# Minibinder edits against a Desulfobacteraceae cytoplasmic protein

The target is a cytoplasmic protein from Desulfobacteraceae, possibly a single domain of it.

Target sequence: MQRTKTITIGERDITIKELSVAQIRDMMDEMEKEKITTIDLLFPDSLPPVAIAGSTGISVKKLEEDFSPSELKQVIDGVENLNPFFANMMSRMAKIGEAVLKEKASTPPAVN

Starting binder: DELERLLARHYAAIYDGDEDLSEGFRRLVRALEERGDPESRRIAEVLSPNIPISVYHVRRAKALAAQ

In silico complex, binder last:
Amino acid sequence: MQRTKTITIGERDITIKELSVAQIRDMMDEMEKEKITTIDLLFPDSLPPVAIAGSTGISVKKLEEDFSPSELKQVIDGVENLNPFFANMMSRMAKIGEAVLKEKASTPPAVN
Amino acid sequence: DELERLLARHYAAIYDGDEDLSEGFRRLVRALEERGDPESRRIAEVLSPNIPISVYHVRRAKALAAQ
């Protein structure tokens, strides 16, 4: 059974759902092809926009159009709270490459 | 120590490459499996089914670095 929570942002009630295992699998397949969006740039440590959309039923386009960054932060936090296993999986995979990616960010590539 | 250098070498190639990121991570998995030590095998077991997540993380990191 998927857990749910309803939050109110502005004049809109948003139902946030725990993603099913099948939904997470489908999203992992999409992640190889997903384009990086402004949402990714604003919230680089969060679940990807496709997961936020799947959990809320709100398209990525509408997430960008209908919410301020502070409002979207509340939505993202709610999604991550209801999807701790997926959020933990994302974090675990990030740590495997953390040293290399951090080094790249602070040291320019030696490219000619 | 040698494991760290192997990871750094492969991640650098993935990060700097213009190629299919999934193939880069599959090469890393194979290299870890070839080493065969317990830590390398453990990393390979975690990474192999989760390559799409690793690909996405690299793409997001590159986009942030380009800011």

All structures and binding effects here are computed from modelled interfaces, not measured.

## Binder helices 1 and 4

Design 1 applies Y15->A, I53->F and L64->Q to the starting binder, which is the first template (the best design so far). Y15 touches target L101 and K104, I53 sits among target methionines, and L64 meets target L41 and P44. The design is predicted to bind more weakly. F53 adds target F86, but A15 loses L101 and Q64 loses L41, so reduced nonpolar contact may outweigh the gain.

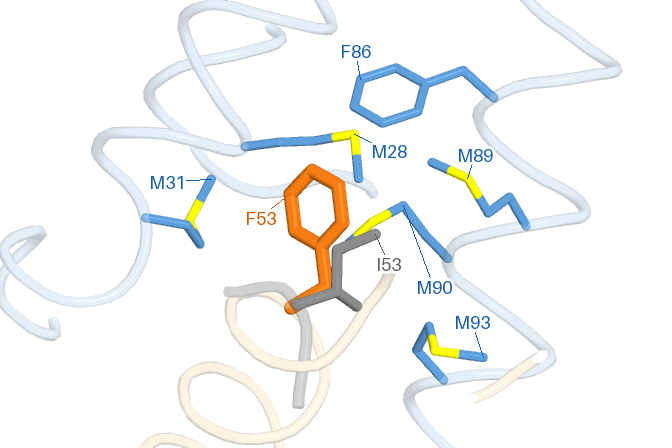
I53->F among target M28, M31, F86, M89, M90 and M93, with the old side chain gray, the new one orange and target residues blue. Each close-up shows one of several predicted models, with close polar atoms joined by dashes; the description keeps to bonds found in a majority of the models.

Design 2 combines I51->T, Y56->A and L64->I in helix 4. Y56 lies against target M31, I36 and P48 and hydrogen-bonds to D40; I51 grazes target E32, and L64 covers L41 and P44. Predicted binding is far weaker, with no reliable placement of the binder. Removing both the ring and the hydroxyl of Y56 is a plausible cause.

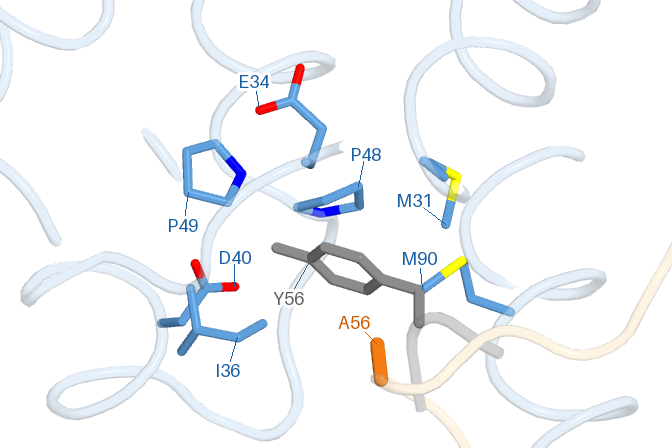
Y56->A laid onto the earlier design's pose, near target M31, I36, D40 and P48.

In design 3, D16->F replaces a salt-bridge partner of target K104, while I51->V and Q67->W alter light contacts with target E32 and L41. Predicted binding is essentially unchanged, and the template stays. F16 has no steady partner, but W67 rests on L41 and binder R26 pairs with E32, perhaps offsetting the lost bridge.

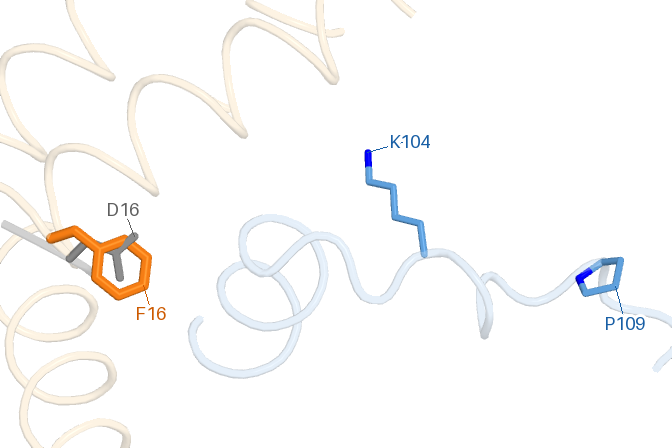
D16->F beside target K104 and P109.

Design 4 carries A12->G, L47->R, R59->F and Q67->I. R59 hydrogen-bonds to the target backbone at M31, E32 and E34; the others only brush the target. This binder is expected to bind much more weakly, and its position is uncertain. Phenylalanine cannot replace those hydrogen bonds, and glycine may destabilize helix 1.

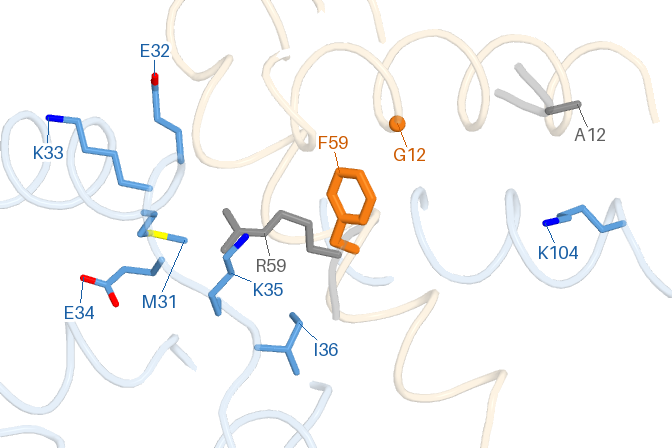
R59->F and A12->G, with target M31, E32, E34, I36 and K104.

## Binder positions 11 and 60

Y11->K, I43->F and R60->Y make up design 5. Y11 lies over target G97 and V100, and I43 grazes target I96. R60 forms a salt bridge with target D40 and hydrogen-bonds to the P44 and S46 backbone. Binding is predicted to be far weaker, and no dependable complex emerges. Lysine may suit the nonpolar patch poorly, while tyrosine lacks arginine's charge and multiple hydrogen-bond donors.

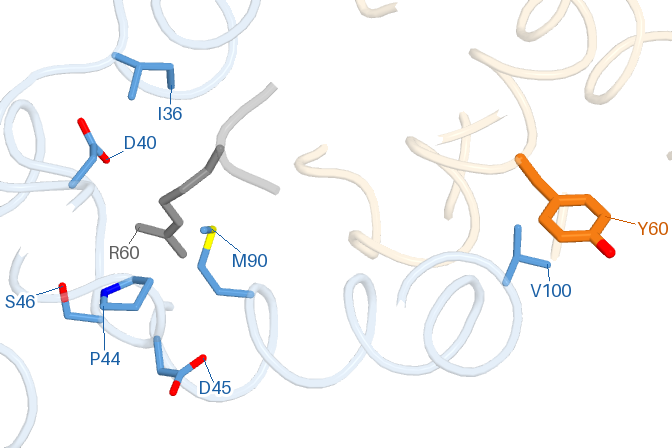
R60->Y laid onto the earlier design's pose, near target D40, P44 and S46.

Design 6 introduces I43->M, P52->W, Y56->F and R60->N. I43 borders target I96, P52 contacts target M28 and E32, and Y56 and R60 both engage target D40. The prediction is much weaker binding, without a settled pose. F56 cannot hydrogen-bond to D40 and N60 is short and neutral, though bulky W52 could also be responsible.

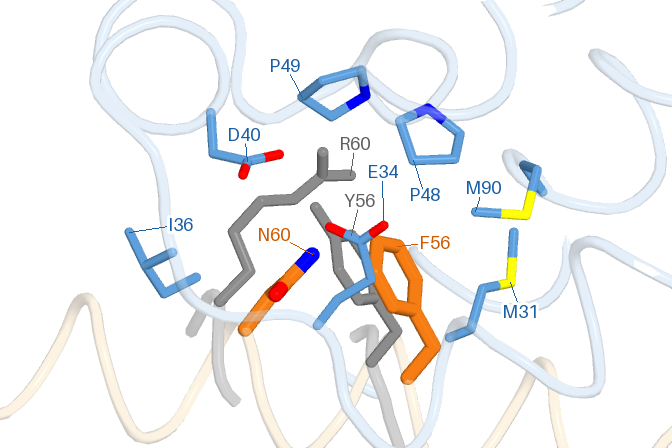
Y56->F and R60->N, with target M31, I36, D40 and P48.

Design 7 makes the edits Y11->D, R42->Q, I43->K and L64->K. R42 has no steady target contact, whereas Y11, I43 and L64 face mostly nonpolar target residues, including V100, I96 and L41. Modelled binding weakens sharply, leaving the arrangement unresolved. Charges on these surfaces would probably shed water without finding compensating partners.

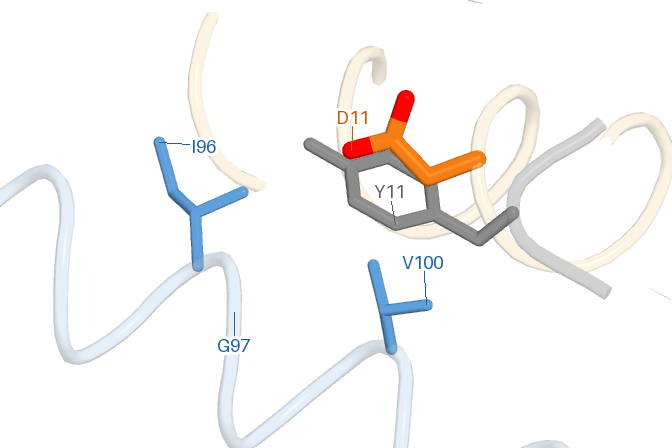
Y11->D near target I96, G97 and V100.

Design 8 has A12->L, P52->M, R60->L and A63->V. On the target, A12 skims V100 and K104, P52 meets M28 and E32, R60 engages D40 and the nearby loop, and A63 touches I36. It is predicted to bind more weakly and cannot be placed reliably. Leucine offers none of R60's side-chain hydrogen bonds, and the enlarged alanine sites may be crowded.

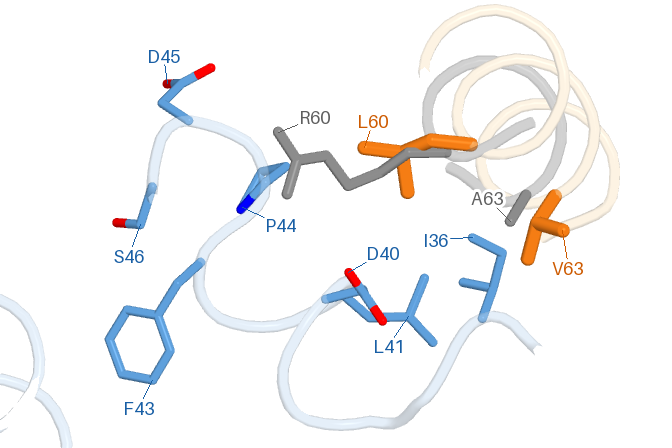
R60->L and A63->V beside target I36, D40, P44 and S46.

## Around target D40 and the methionine patch

Design 9 brings together Y15->H, S22->V and H57->L. Y15 touches target L101 and K104, S22 hydrogen-bonds to target E32, and H57 contacts target A94. It is predicted to bind more tightly and becomes the template. H15 retains L101, V22 leans on E32, and L57 reaches M93 as well as A94. Binder Y56 also gains target M90, although R60 loses its salt bridge. Better nonpolar packing may explain the gain, but no edit is isolated.

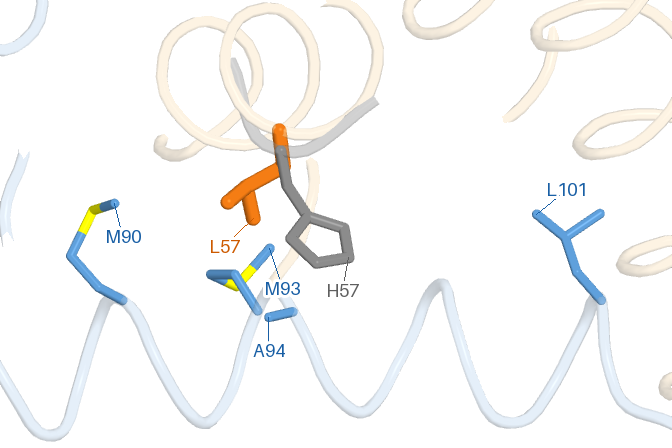
H57->L with target M90, M93, A94 and L101.

Design 10 tests A8->L, Y11->T and Y56->L. A8 grazes target V100, Y11 covers target G97 and V100, and Y56 spans target M31, I36, P48 and M90 while bonding to D40. Far weaker binding is predicted, with no trustworthy pose. Losing both aromatic rings and the D40 hydrogen bond is the likely cost.

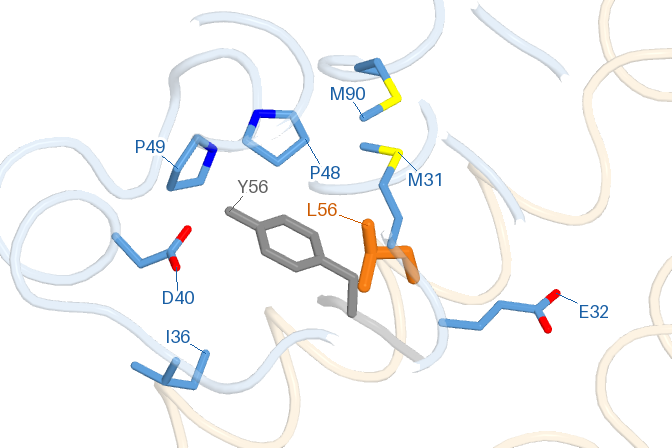
Y56->L near target M31, I36, D40, P48 and M90.

The edits in design 11 are R5->E, V46->A, Y56->H and K62->R. V46 touches target M93 and Y56 bonds to target D40 amid nonpolar contacts; R5 and K62 have no steady partners. Predicted binding is tighter, so all four carry forward. A46 only brushes the target. H56 loses target I36 and M90 but keeps the D40 bond, which alanine, phenylalanine and leucine cannot make. R60 regains its salt bridge, but the contacts do not clearly explain the improvement.

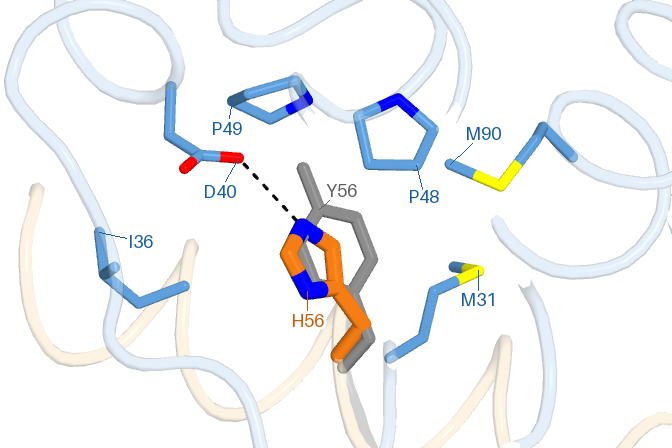
Y56->H with target M31, D40 and P48.

Design 12 combines L47->F, P49->F and I53->L. L47 lightly touches target M93 and I96, P49 grazes target M28, and I53 occupies the methionine patch. This design is expected to bind more weakly. F47 sits closer against M93 and I96, F49 meets target M89, and L53 trades M89 for P48. Despite the added contacts, leucine's shape may fit less well, or the loop may need its proline.

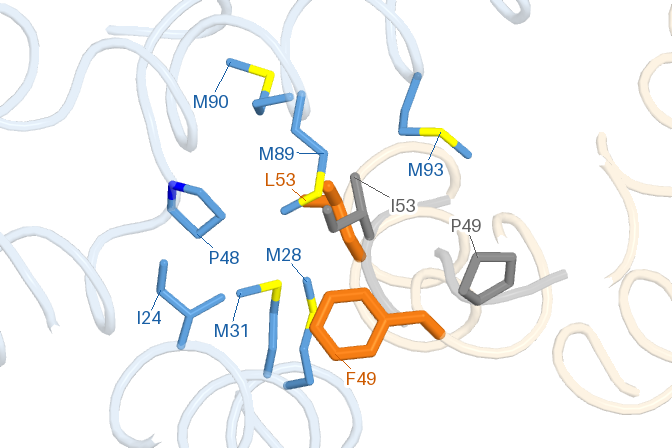
I53->L and P49->F among target M28, M31, P48, M89, M90 and M93.

In design 13, the edits are E4->Y, I53->V and Q67->S. E4 lies near the like-charged target E103, I53 contacts the methionines, and Q67 skims target L41. Binding is predicted to weaken. Y4 gains packing and backbone hydrogen bonds with target V100 and E103, but V53 loses M89 and S67 has no steady partner. Together with the phenylalanine and leucine variants, this suggests that position 53 prefers isoleucine's size and shape.

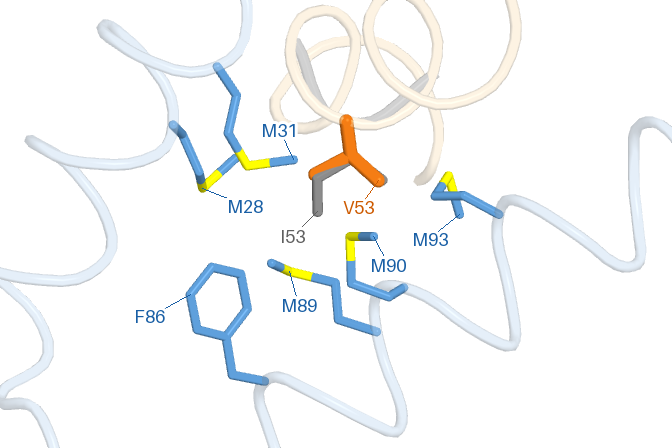
V53 from the edit I53->V, with target M28, M31, M89, M90 and M93.

Design 14 applies H15->Y, A46->T and H56->Y. H15 touches target L101, A46 grazes target M93 and I96, and H56 contacts target M31 and P48 and bonds to D40. The result is predicted to bind far more tightly and becomes the template. Y15 meets K104, T46 rests on I96, and Y56 recovers I36 and M90 while keeping its hydrogen bond. Binder Y11 adds a bond to the target I96 backbone, and binder D16 pairs with K104. These combined gains apparently outweigh R60's loss of its salt bridge and S46 bond.

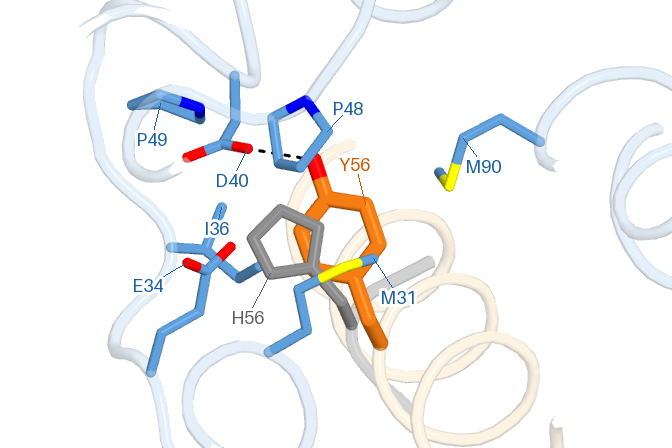
H56->Y with target M31, I36, D40, P48 and M90.

## Near target E32 and I96

Design 15 contains A8->E, V22->L and P52->K. A8 grazes target V100, V22 brushes target E32, and P52 lies against E32. Much weaker binding is predicted. E8 touches V100, L22 loses steady contact, and K52 forms a salt bridge with target D29. However, binder Y11 loses its I96 bond and L101 contact. Proline may help set the start of helix 4, consistent with the earlier tryptophan and methionine variants.

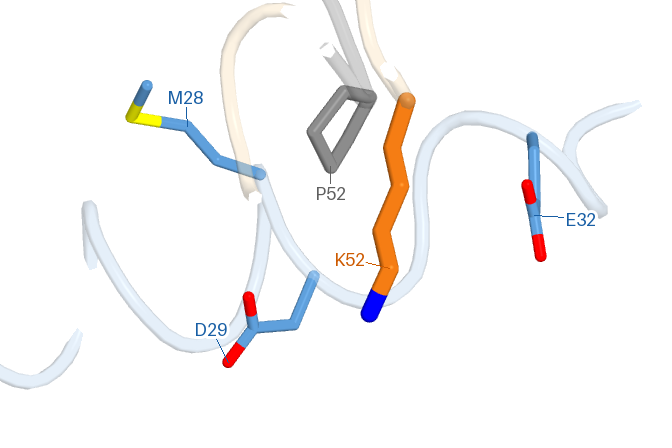
P52->K beside target M28, D29 and E32.

Design 16 makes Y15->L, L47->M and S54->R. Y15 contacts target K104, L47 rests on target I96, and S54 grazes target M93. It is predicted to bind far more weakly. L15 shifts to V100 and L101, while M47 and R54 lack steady partners. Binder Y11 and I43 also lose interactions with I96, suggesting a loosened hold on this region.

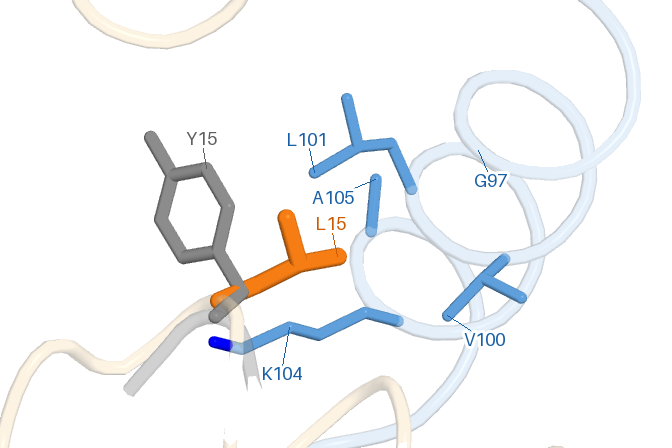
Y15->L with target V100, L101 and K104.

## The assembled interface

Design 14 is the best overall and is predicted to bind far more tightly than the starting binder, with a confidently modelled interface. Its net edits are R5->E, S22->V, V46->T, H57->L and K62->R.

Final binder: DELEELLARHYAAIYDGDEDLVEGFRRLVRALEERGDPESRRIAETLSPNIPISVYLVRRARALAAQ

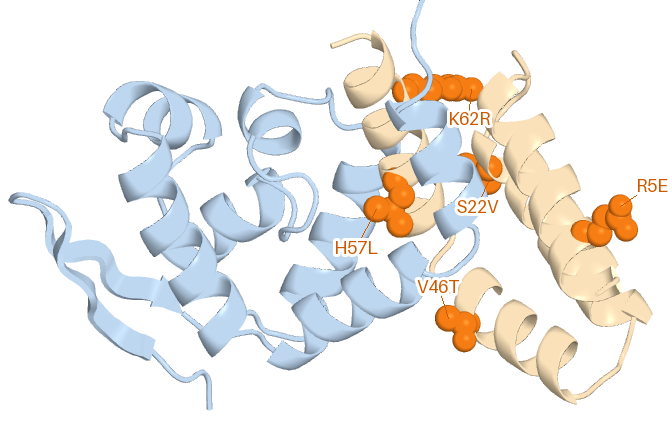
The final complex, with the target pale blue, the binder pale orange and side chains that differ from the start as orange spheres.

Because every design combines edits, preferences at individual positions are inferences. The predictions favor a nonpolar center, with binder I53 among target M28, M31, M90 and M93, and L57 against M93 and A94. Position 56 appears to need a ring that can hydrogen-bond to target D40: histidine is tolerated, and tyrosine covers more surface. Binder R59 and R60 supply hydrogen bonds to the target backbone, while R60's salt bridge seems dispensable.

Along target I96 to K104, the predictions favor binder Y11 and Y15, with I43, T46 and L47 gathered around I96. They also favor keeping P52 and a leucine at 64 against target L41 and P44. They disfavor charges at 11, 43 and 64, reshaping I53, removing the hydrogen-bond donors at 56, 59 and 60, and adding contacts at the expense of those around target I96.